A tyrosine on a helix, with nonpolar side chains and glutamates for neighbours, marks this site on a bacterial DNA-binding transcriptional regulator of the XRE family. All structures and binding outcomes here are computed predictions about the interface, and no experiment backs them.

Target: MTRLGEYLQARSINKSEVARKTGLSKPRVSELTINPTAKLRVEELYLIALAIGVKPGELLEYVCEGVKLVEQK

Starting minibinder, 92 residues: MSLKEIKEMINSNMKGLAEIKEAIEEGLVDAEELYELLKEHLEWLAEAVEEQEKKGGGKLEIGMTIEDIADLAEAASKIVEKAVKKVKKAKS

This is the structural model for those sequences.
């Protein structure tokens, strides 16, 4: 599951509703949530953010969150 | 915010991303997923800015406004600044 998939699941968001509101196909939405090799385009991130009622920048921050320092090693 | 200012912000973000890449290669941070994703989005965001300047009519289908592009560039800037701060602390 991708970070986008985790975000949608945590908010209990229906993928069919996302597809309907964004105009993306259900297979495309599913691919973006499951397949780590799928490229999330900026346009798709924008449309998904609007469909679920969050700011595009907030969604970008979530999918990019995870920088950890290795200095303790 | 103007398209010119947005382009400058994207370029600044790309420079910060290069610093993060160097820190990844040095083993100082664990940020490979962040680096790859953010680089892809910044590159596509830069393309979106150029298309907004050149073809105001042809890209209206996605509905992205200059305001939306600016919001994404600012979010990327926050992410990059936070990561660069961590990199600088690791070096000092």
């Amino acid at each position: 599951m991708t970070r986008l998939g985790e975000y949608l699941q945590a908010r209990s968001i229906n993928k069919s509703e996302v597809a309907r509101k964004t105009g993306l196909s259900k297979p495309r939405v599913s691919e973006l949530t499951i397949n780590p090799t799928a490229k999330l385009r900026v346009e798709e991130l924008y449309l998904i953010a609007l469909a679920i009622g969050v700011k595009p920048g907030e969604l970008l921050e979530y999918v990019c969150e995870g920088v950890k320092l290795v200095e303790q090693k | 915010m103007s398209l010119k200012e947005i382009k400058e912000m994207i370029n600044s973000n790309m420079k910060g991303l290069a610093e993060i890449k160097e820190a990844i290669e040095e083993g100082l941070v664990d940020a490979e997923e962040l680096y790859e994703l953010l680089k892809e989005h910044l590159e596509w965001l830069a393309e979106a800015v150029e298309e907004q300047e050149k073809k105001g009519g042809g890209k209206l289908e996605i509905g992205m406004t200059i305001e939306d592009i600016a919001d994404l560039a600012e979010a990327a800037s926050k992410i990059v600044e936070k990561a660069v701060k961590k990199v600088k602390k690791a070096k000092s």

The binder meets the target with its second and third helices and nearby loops. Each round changes binder residues in the baseline, the best design so far, and is judged against it.

Problem: Methionine goes in place of Leu34, which touches the target's Cys64 and Val67 from helix 2, and tyrosine in place of Ala75, which lies against target Gly57 and Glu61 from helix 3. Does this damage the interface?

Solution: Yes, predicted binding suffers greatly, and the starting design stays. No reliable bound arrangement emerges. A tyrosine ring may not fit where alanine sits so close to the target helix, though the methionine could also contribute.

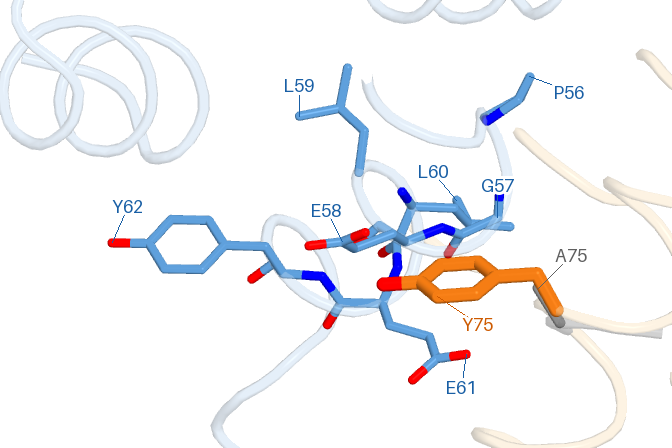
Tyrosine in place of Ala75, overlaid near target Gly57 and Glu61, with the old side chain gray, the new one orange and target residues blue. Dashes in these pictures mark polar contacts in a single prediction; a bond that most other predictions lack is treated as absent in the text.

Problem: His41 in helix 2 touches target Val42 and Leu60. Lys86 in helix 3 touches target Leu69 and hydrogen-bonds to the Val67 backbone. Is a variant with alanine in place of His41 and valine in place of Lys86 worth pursuing?

Solution: Yes, it is predicted to bind far better and becomes the baseline. Ala41 retains contact with Val42, and Val86 with Leu69. The binder's Leu37 now reaches Leu60, and its Glu40 hydrogen-bonds to the Val42 backbone. Removing a bulky polar ring may let helix 2 settle, while valine suits a leucine neighbour, but neither change can be credited alone.

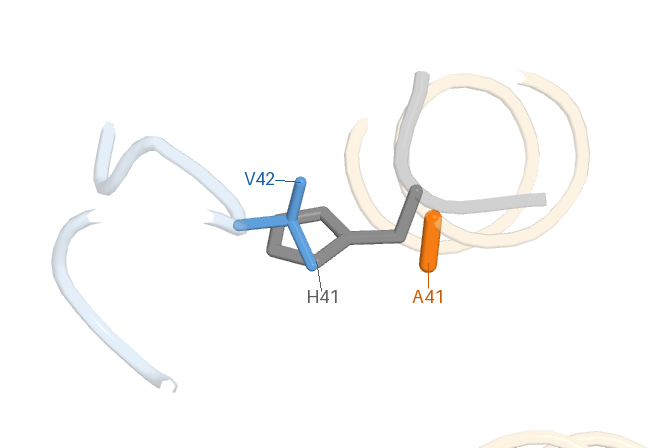
Alanine in place of His41, overlaid beside target Val42.

Problem: In helix 3, Asp68 hydrogen-bonds to target Tyr46, Leu72 rests on target Pro56 and Leu60, and Lys78 grazes target Glu61. Is complex formation favoured or disfavoured by valine in place of Asp68, aspartate in place of Leu72 and histidine in place of Lys78?

Solution: Strongly disfavoured in the prediction, so the changes are dropped. No dependable complex is modelled. Burying a charge on a nonpolar patch and removing the tyrosine's hydrogen-bond partner are both plausible causes.

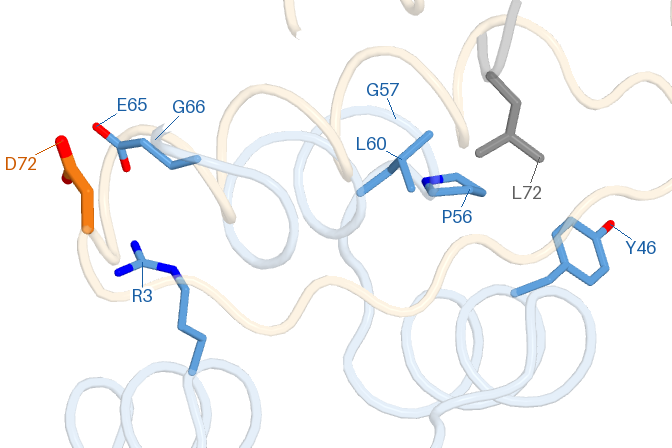
Aspartate in place of Leu72, overlaid near target Pro56 and Leu60.

Problem: Trp44 in helix 2 touches target Val42, Glu43 and Tyr46, hydrogen-bonding to the glutamate. The binder's loop residue Ile62 also touches Tyr46, and its Lys78 only brushes target Glu61. Is it favourable or unfavourable to put methionine in place of Trp44, leucine in place of Ile62 and arginine in place of Lys78?

Solution: Highly favourable for predicted binding, and all three carry forward. Met44 gives up Tyr46, while Leu62 spreads across target Glu43, Tyr46 and Leu47. Arg78 forms a salt bridge with Glu61, as does the binder's Asp30 with target Lys68. Better fit and charge pairing probably share the gain.

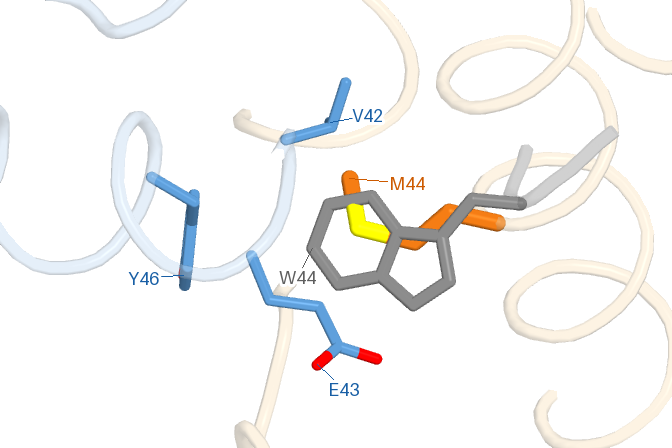
Methionine in place of Trp44, with target Val42, Glu43 and Tyr46.

Problem: The binder's loop residue Val29 skims target Val70, Glu71 and Gln72, and its Val86 touches target Leu69. Will a variant with methionine in place of both valines bind worse?

Solution: Yes, far worse by prediction, and both valines stay. The methionines each reach target Val67 and Leu69, but Asp30 loses its salt bridge and the binder's Glu40 comes near the like-charged target Glu43. The longer side chains may gain local contact by shifting the binder unfavourably.

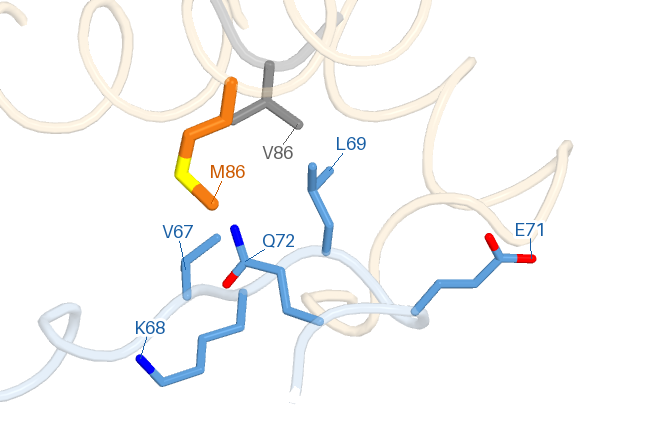
Methionine in place of Val86, with target Val67, Lys68 and Leu69.

Problem: Arg78 pairs with the target's Glu61. Does tyrosine in place of Arg78 damage the interface?

Solution: Yes, modelled binding suffers badly, so arginine remains. Tyrosine lies against Glu61 but cannot form a salt bridge, and Asp30's bridge to target Lys68 also goes. This single change suggests that charge pairing matters more here than simple contact.

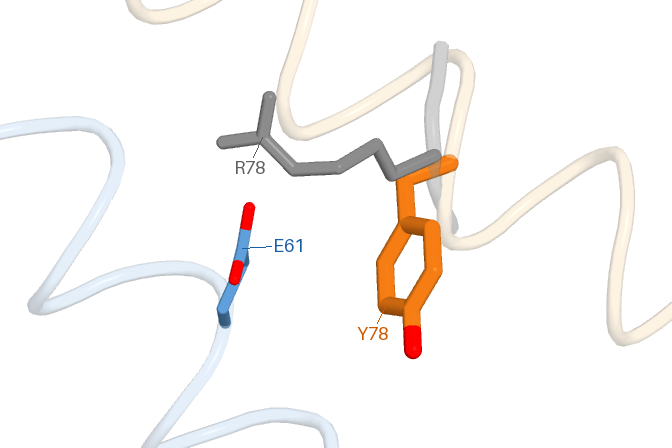
Tyrosine in place of Arg78, beside target Glu61.

Problem: Met64, in a binder loop, leans on the target's Tyr46. Is alanine in place of Met64 worth pursuing?

Solution: No, it is predicted to bind worse and is set aside. Alanine still touches the ring but probably covers less of it. Farther away, the binder's Leu37 loses target Leu60.

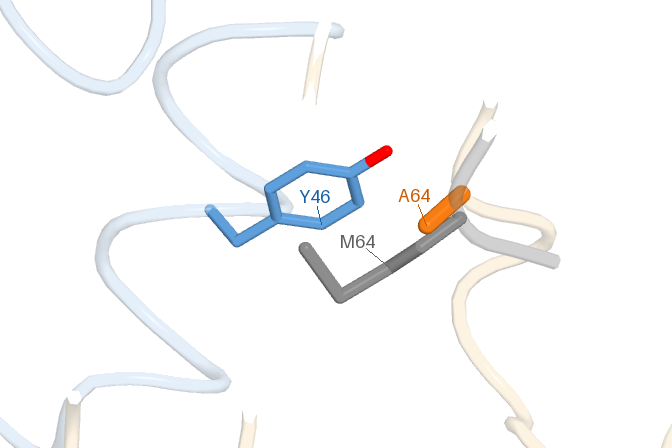
Alanine in place of Met64, beside target Tyr46.

Problem: Loop residue Leu28 bonds backbone to backbone with target Gln72. In helix 3, Ala76 hardly reaches target Leu60, and Lys82 forms a salt bridge with target Glu65. Is complex formation favoured or disfavoured by glutamine in place of Leu28, tryptophan in place of Ala76 and asparagine in place of Lys82?

Solution: Heavily disfavoured, as computed, and the baseline stands. Gln28 keeps the backbone bond, Trp76 gains little on Leu60, and Asn82 has no lasting partner. Losing the bridge to Glu65, along with Asp30's bridge, may explain the drop, though this round does not separate the changes.

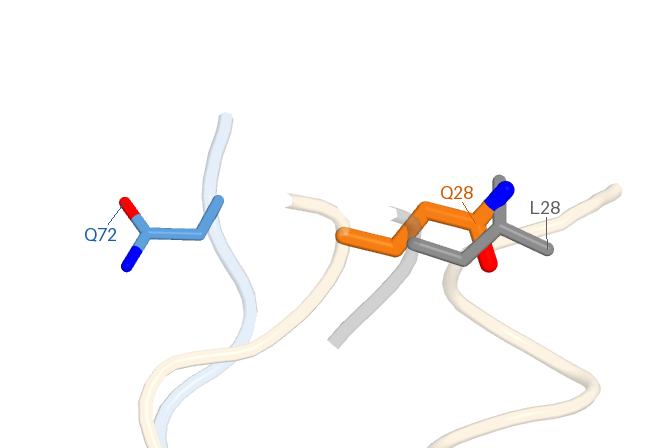
Glutamine in place of Leu28, beside target Gln72.

Problem: Met44 touches target Val42 and Glu43, Ala75 meets target Gly57 and Glu61, and Ile79 in helix 3 covers target Leu60, Glu61 and Cys64. Is it favourable or unfavourable to put lysine in place of Met44, arginine in place of Ala75 and tyrosine in place of Ile79?

Solution: Very unfavourable in the prediction, and none is kept. The binder cannot be placed with confidence. Although nearby glutamates could complement positive charges, the larger side chains at 75 and 79 probably crowd closely fitting helices.

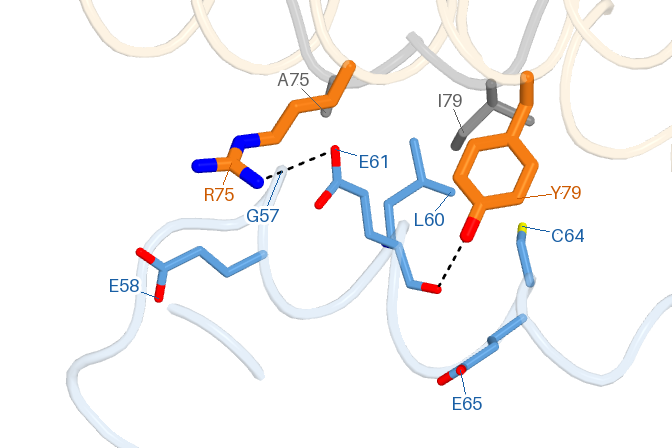
Arginine in place of Ala75 and tyrosine in place of Ile79, with target Gly57, Leu60, Glu61 and Cys64.

Problem: Leu28 holds target Gln72 through a backbone hydrogen bond. Will a variant with glutamate in place of Leu28 bind worse?

Solution: Yes, it is expected to bind worse, and leucine stays. The backbone bond moves to target Val70, Asp30 loses target Lys68, and the binder's Glu33 loses target Val67. Another negative charge near these acidic residues may displace the loop.

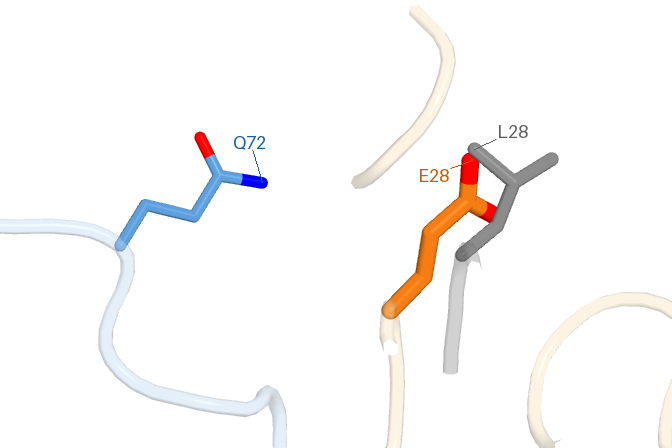
Glutamate in place of Leu28, beside target Gln72.

Problem: Asp71 in helix 3 touches target Lys55 and hydrogen-bonds to the backbone of target Gly57. Does lysine in place of Asp71 damage the interface?

Solution: Yes, predicted binding falls sharply, and the change is rejected. Lys71 makes no sustained contact. Gly57 lies at the start of a helix, where exposed backbone NH groups welcome a carboxylate. Lysine cannot accept that bond and may be repelled by Lys55.

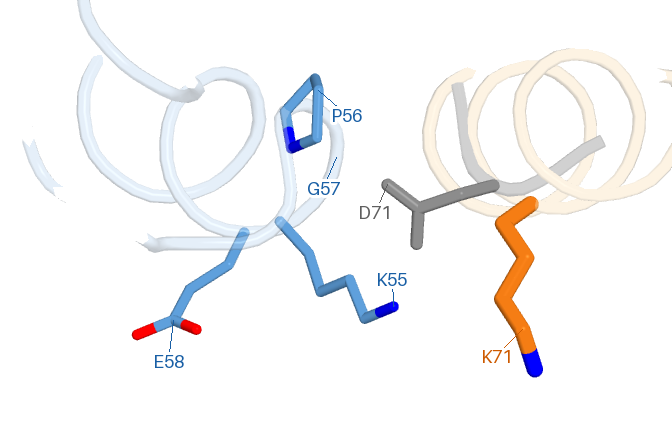
Lysine in place of Asp71, with target Lys55 through Glu58.

Problem: Glu40 in helix 2 forms a salt bridge with target Arg41 and bonds to the backbone of target Val42, a residue Ala41 also touches. Asp71 meets target Lys55 and Gly57. Is a variant with serine in place of Glu40, valine in place of Ala41 and glutamate in place of Asp71 worth pursuing?

Solution: No, its computed binding is far worse, and the baseline holds. Val41 adds target Leu60, and the new glutamate bonds to the backbones of target Gly57 and Glu58. Ser40, however, loses the salt bridge and backbone bond, and the binder's Leu37 parts from target Val42 and Cys64. These losses probably outweigh the gains.

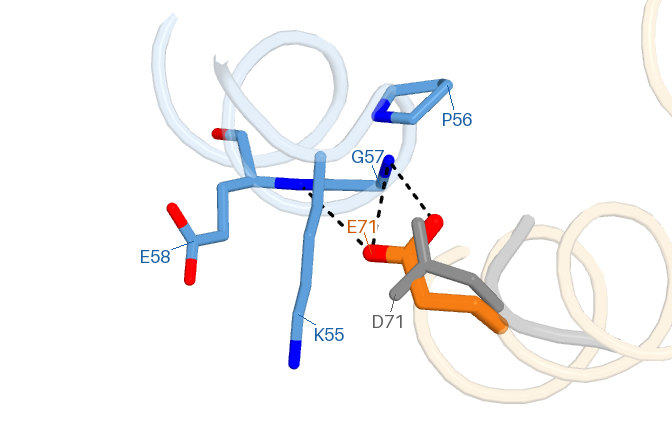
Glutamate in place of Asp71, with target Lys55, Gly57 and Glu58.

Problem: Leu37 in helix 2 sits among the target's Val42, Leu60 and Cys64. Is complex formation favoured or disfavoured by phenylalanine in place of Leu37?

Solution: Favoured, by prediction, and phenylalanine joins the baseline. It keeps those neighbours and also reaches target Leu40 and Leu45. This nonpolar hollow apparently has room that leucine leaves unfilled.

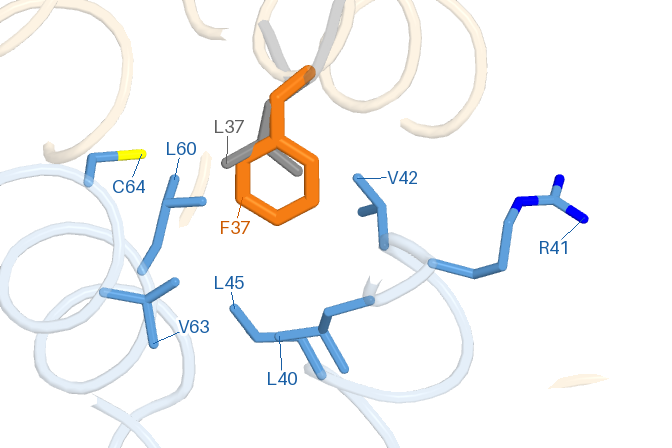
Phenylalanine in place of Leu37, with target Leu40, Val42, Leu45, Leu60 and Cys64.

Problem: Leu34 nestles against the target's Cys64, Val67 and Leu69. Is arginine in place of Leu34 favourable or unfavourable?

Solution: Strongly unfavourable for modelled binding, so leucine remains. Arginine hydrogen-bonds to the Cys64 backbone but leaves Val67 and Leu69, and Asp30's salt bridge breaks. The polar bond seems a poor exchange for covering a hydrophobic patch.

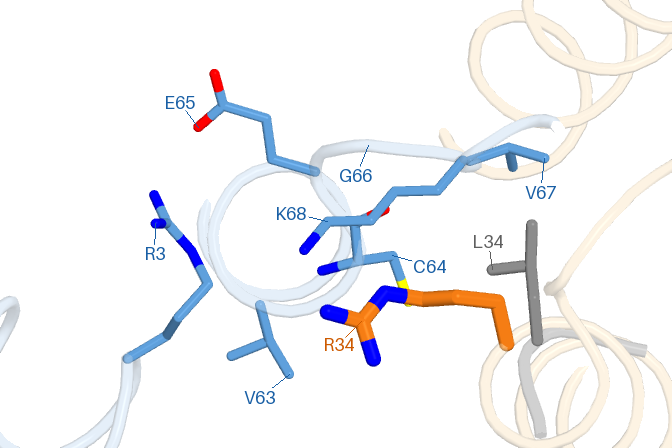
Arginine in place of Leu34, with target Cys64, Val67 and Lys68.

Problem: Loop residue Asp30 pairs with target Lys68, touches target Gln72 and shares a backbone bond with target Val70. Ala76 grazes target Leu60. Will a variant with isoleucine in place of both Asp30 and Ala76 bind worse?

Solution: Yes, the prediction is much worse, and neither is adopted. Ile76 now rests on Leu60, while Ile30 keeps the backbone bond but loses Lys68. Phe37 also loses target Leu45. The added nonpolar contact probably cannot make up for the missing charge pair.

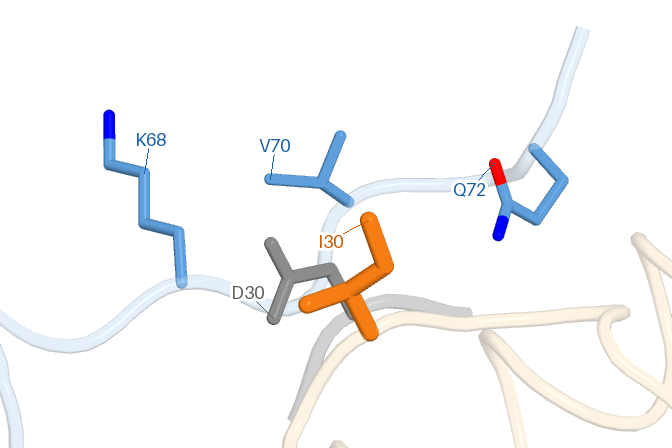
Isoleucine in place of Asp30, with target Lys68, Val70 and Gln72.

Problem: Asp30 and Glu40 form salt bridges with the target's Lys68 and Arg41, respectively. Do serine in place of Asp30 and arginine in place of Glu40 damage the interface?

Solution: Yes, binding is expected to suffer severely, and both acids stay. Ser30 keeps only its backbone bond to target Val70, Arg40 scarcely meets the target, and Phe37 loses target Leu40 and Leu45. The missing bridges, plus repulsion from Arg41, are likely reasons.

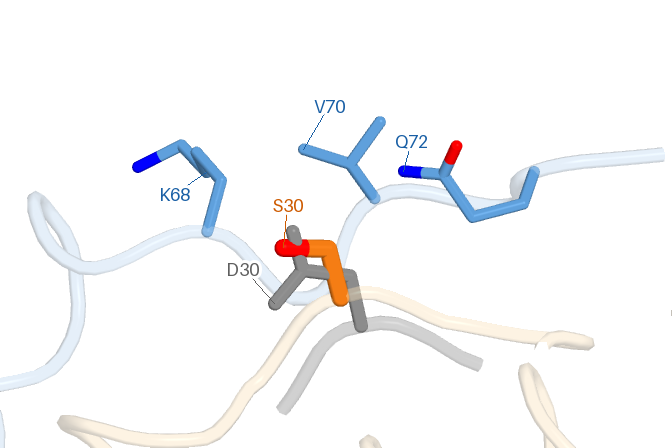
Serine in place of Asp30, with target Lys68, Val70 and Gln72.

Problem: Ala41 touches the target's Val42. Is valine in place of Ala41, on its own, worth pursuing?

Solution: Not for predicted binding, which is about unchanged, so alanine stays. Valine adds target Leu60, but Phe37 loses target Leu40 and Glu40 loses its bridge to target Arg41. The effects may cancel, which suggests that the earlier drop involving Val41 owes more to the accompanying changes.

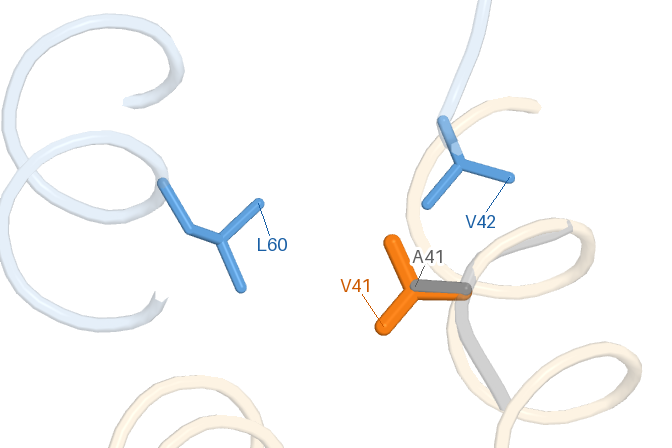
Valine in place of Ala41, with target Val42 and Leu60.

Problem: Asp71 meets target Lys55 and Gly57, while Ala90, at the end of helix 3, touches the target's Glu71. Is complex formation favoured or disfavoured by proline in place of Asp71 and tyrosine in place of Ala90?

Solution: Greatly disfavoured in the computation, and both are discarded. There is no trustworthy complex whose contacts could explain it. Proline removes the carboxylate and may distort helix 3, while the tyrosine's share is unknown.

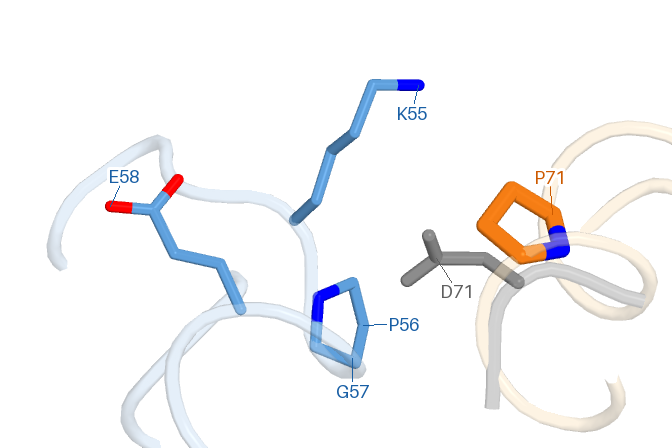
Proline in place of Asp71, overlaid near target Lys55 through Glu58.

The best design carries Phe37, Ala41, Met44, Leu62, Arg78 and Val86. It is predicted to bind far better than the start, with a confidently modelled interface.

Final design: MSLKEIKEMINSNMKGLAEIKEAIEEGLVDAEELYEFLKEALEMLAEAVEEQEKKGGGKLELGMTIEDIADLAEAASRIVEKAVKVVKKAKS

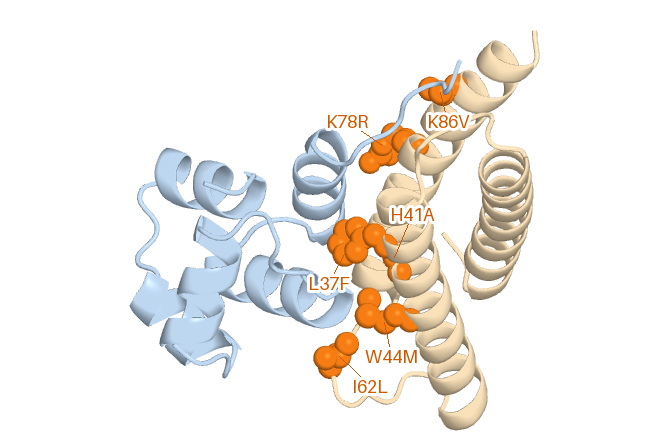
The whole final complex, with the target pale blue, the binder pale orange and side chains that differ from the start as orange spheres.

What does this target want from a binder? The predictions favour a fitted nonpolar centre: phenylalanine at binder position 37 among target Leu40, Val42, Leu45, Leu60 and Cys64, leucine at 34 against target Val67 and Leu69, and methionine over alanine at 64 beside target Tyr46. The binder's Leu72 and Ile79 cover Leu60, and its Asp68 bonds to Tyr46. These, like Met44, Leu62 and Val86, are tested only in combination. Position 41 accepts alanine or valine, and 75 probably needs to stay small.

Around that centre, the predictions favour complementary charges: binder Asp71 at the helix start by target Gly57, and binder Arg78 facing target Glu61. Combined changes also support binder Asp30, Glu40 and Lys82 opposite target Lys68, Arg41 and Glu65, respectively. The predictions argue against removing or reversing these charges, putting charge into the nonpolar centre, adding an acid at 28, crowding helix 3 or interrupting it with proline. Extra bulk appears to pay where it fills available space and leaves the surrounding polar contacts intact.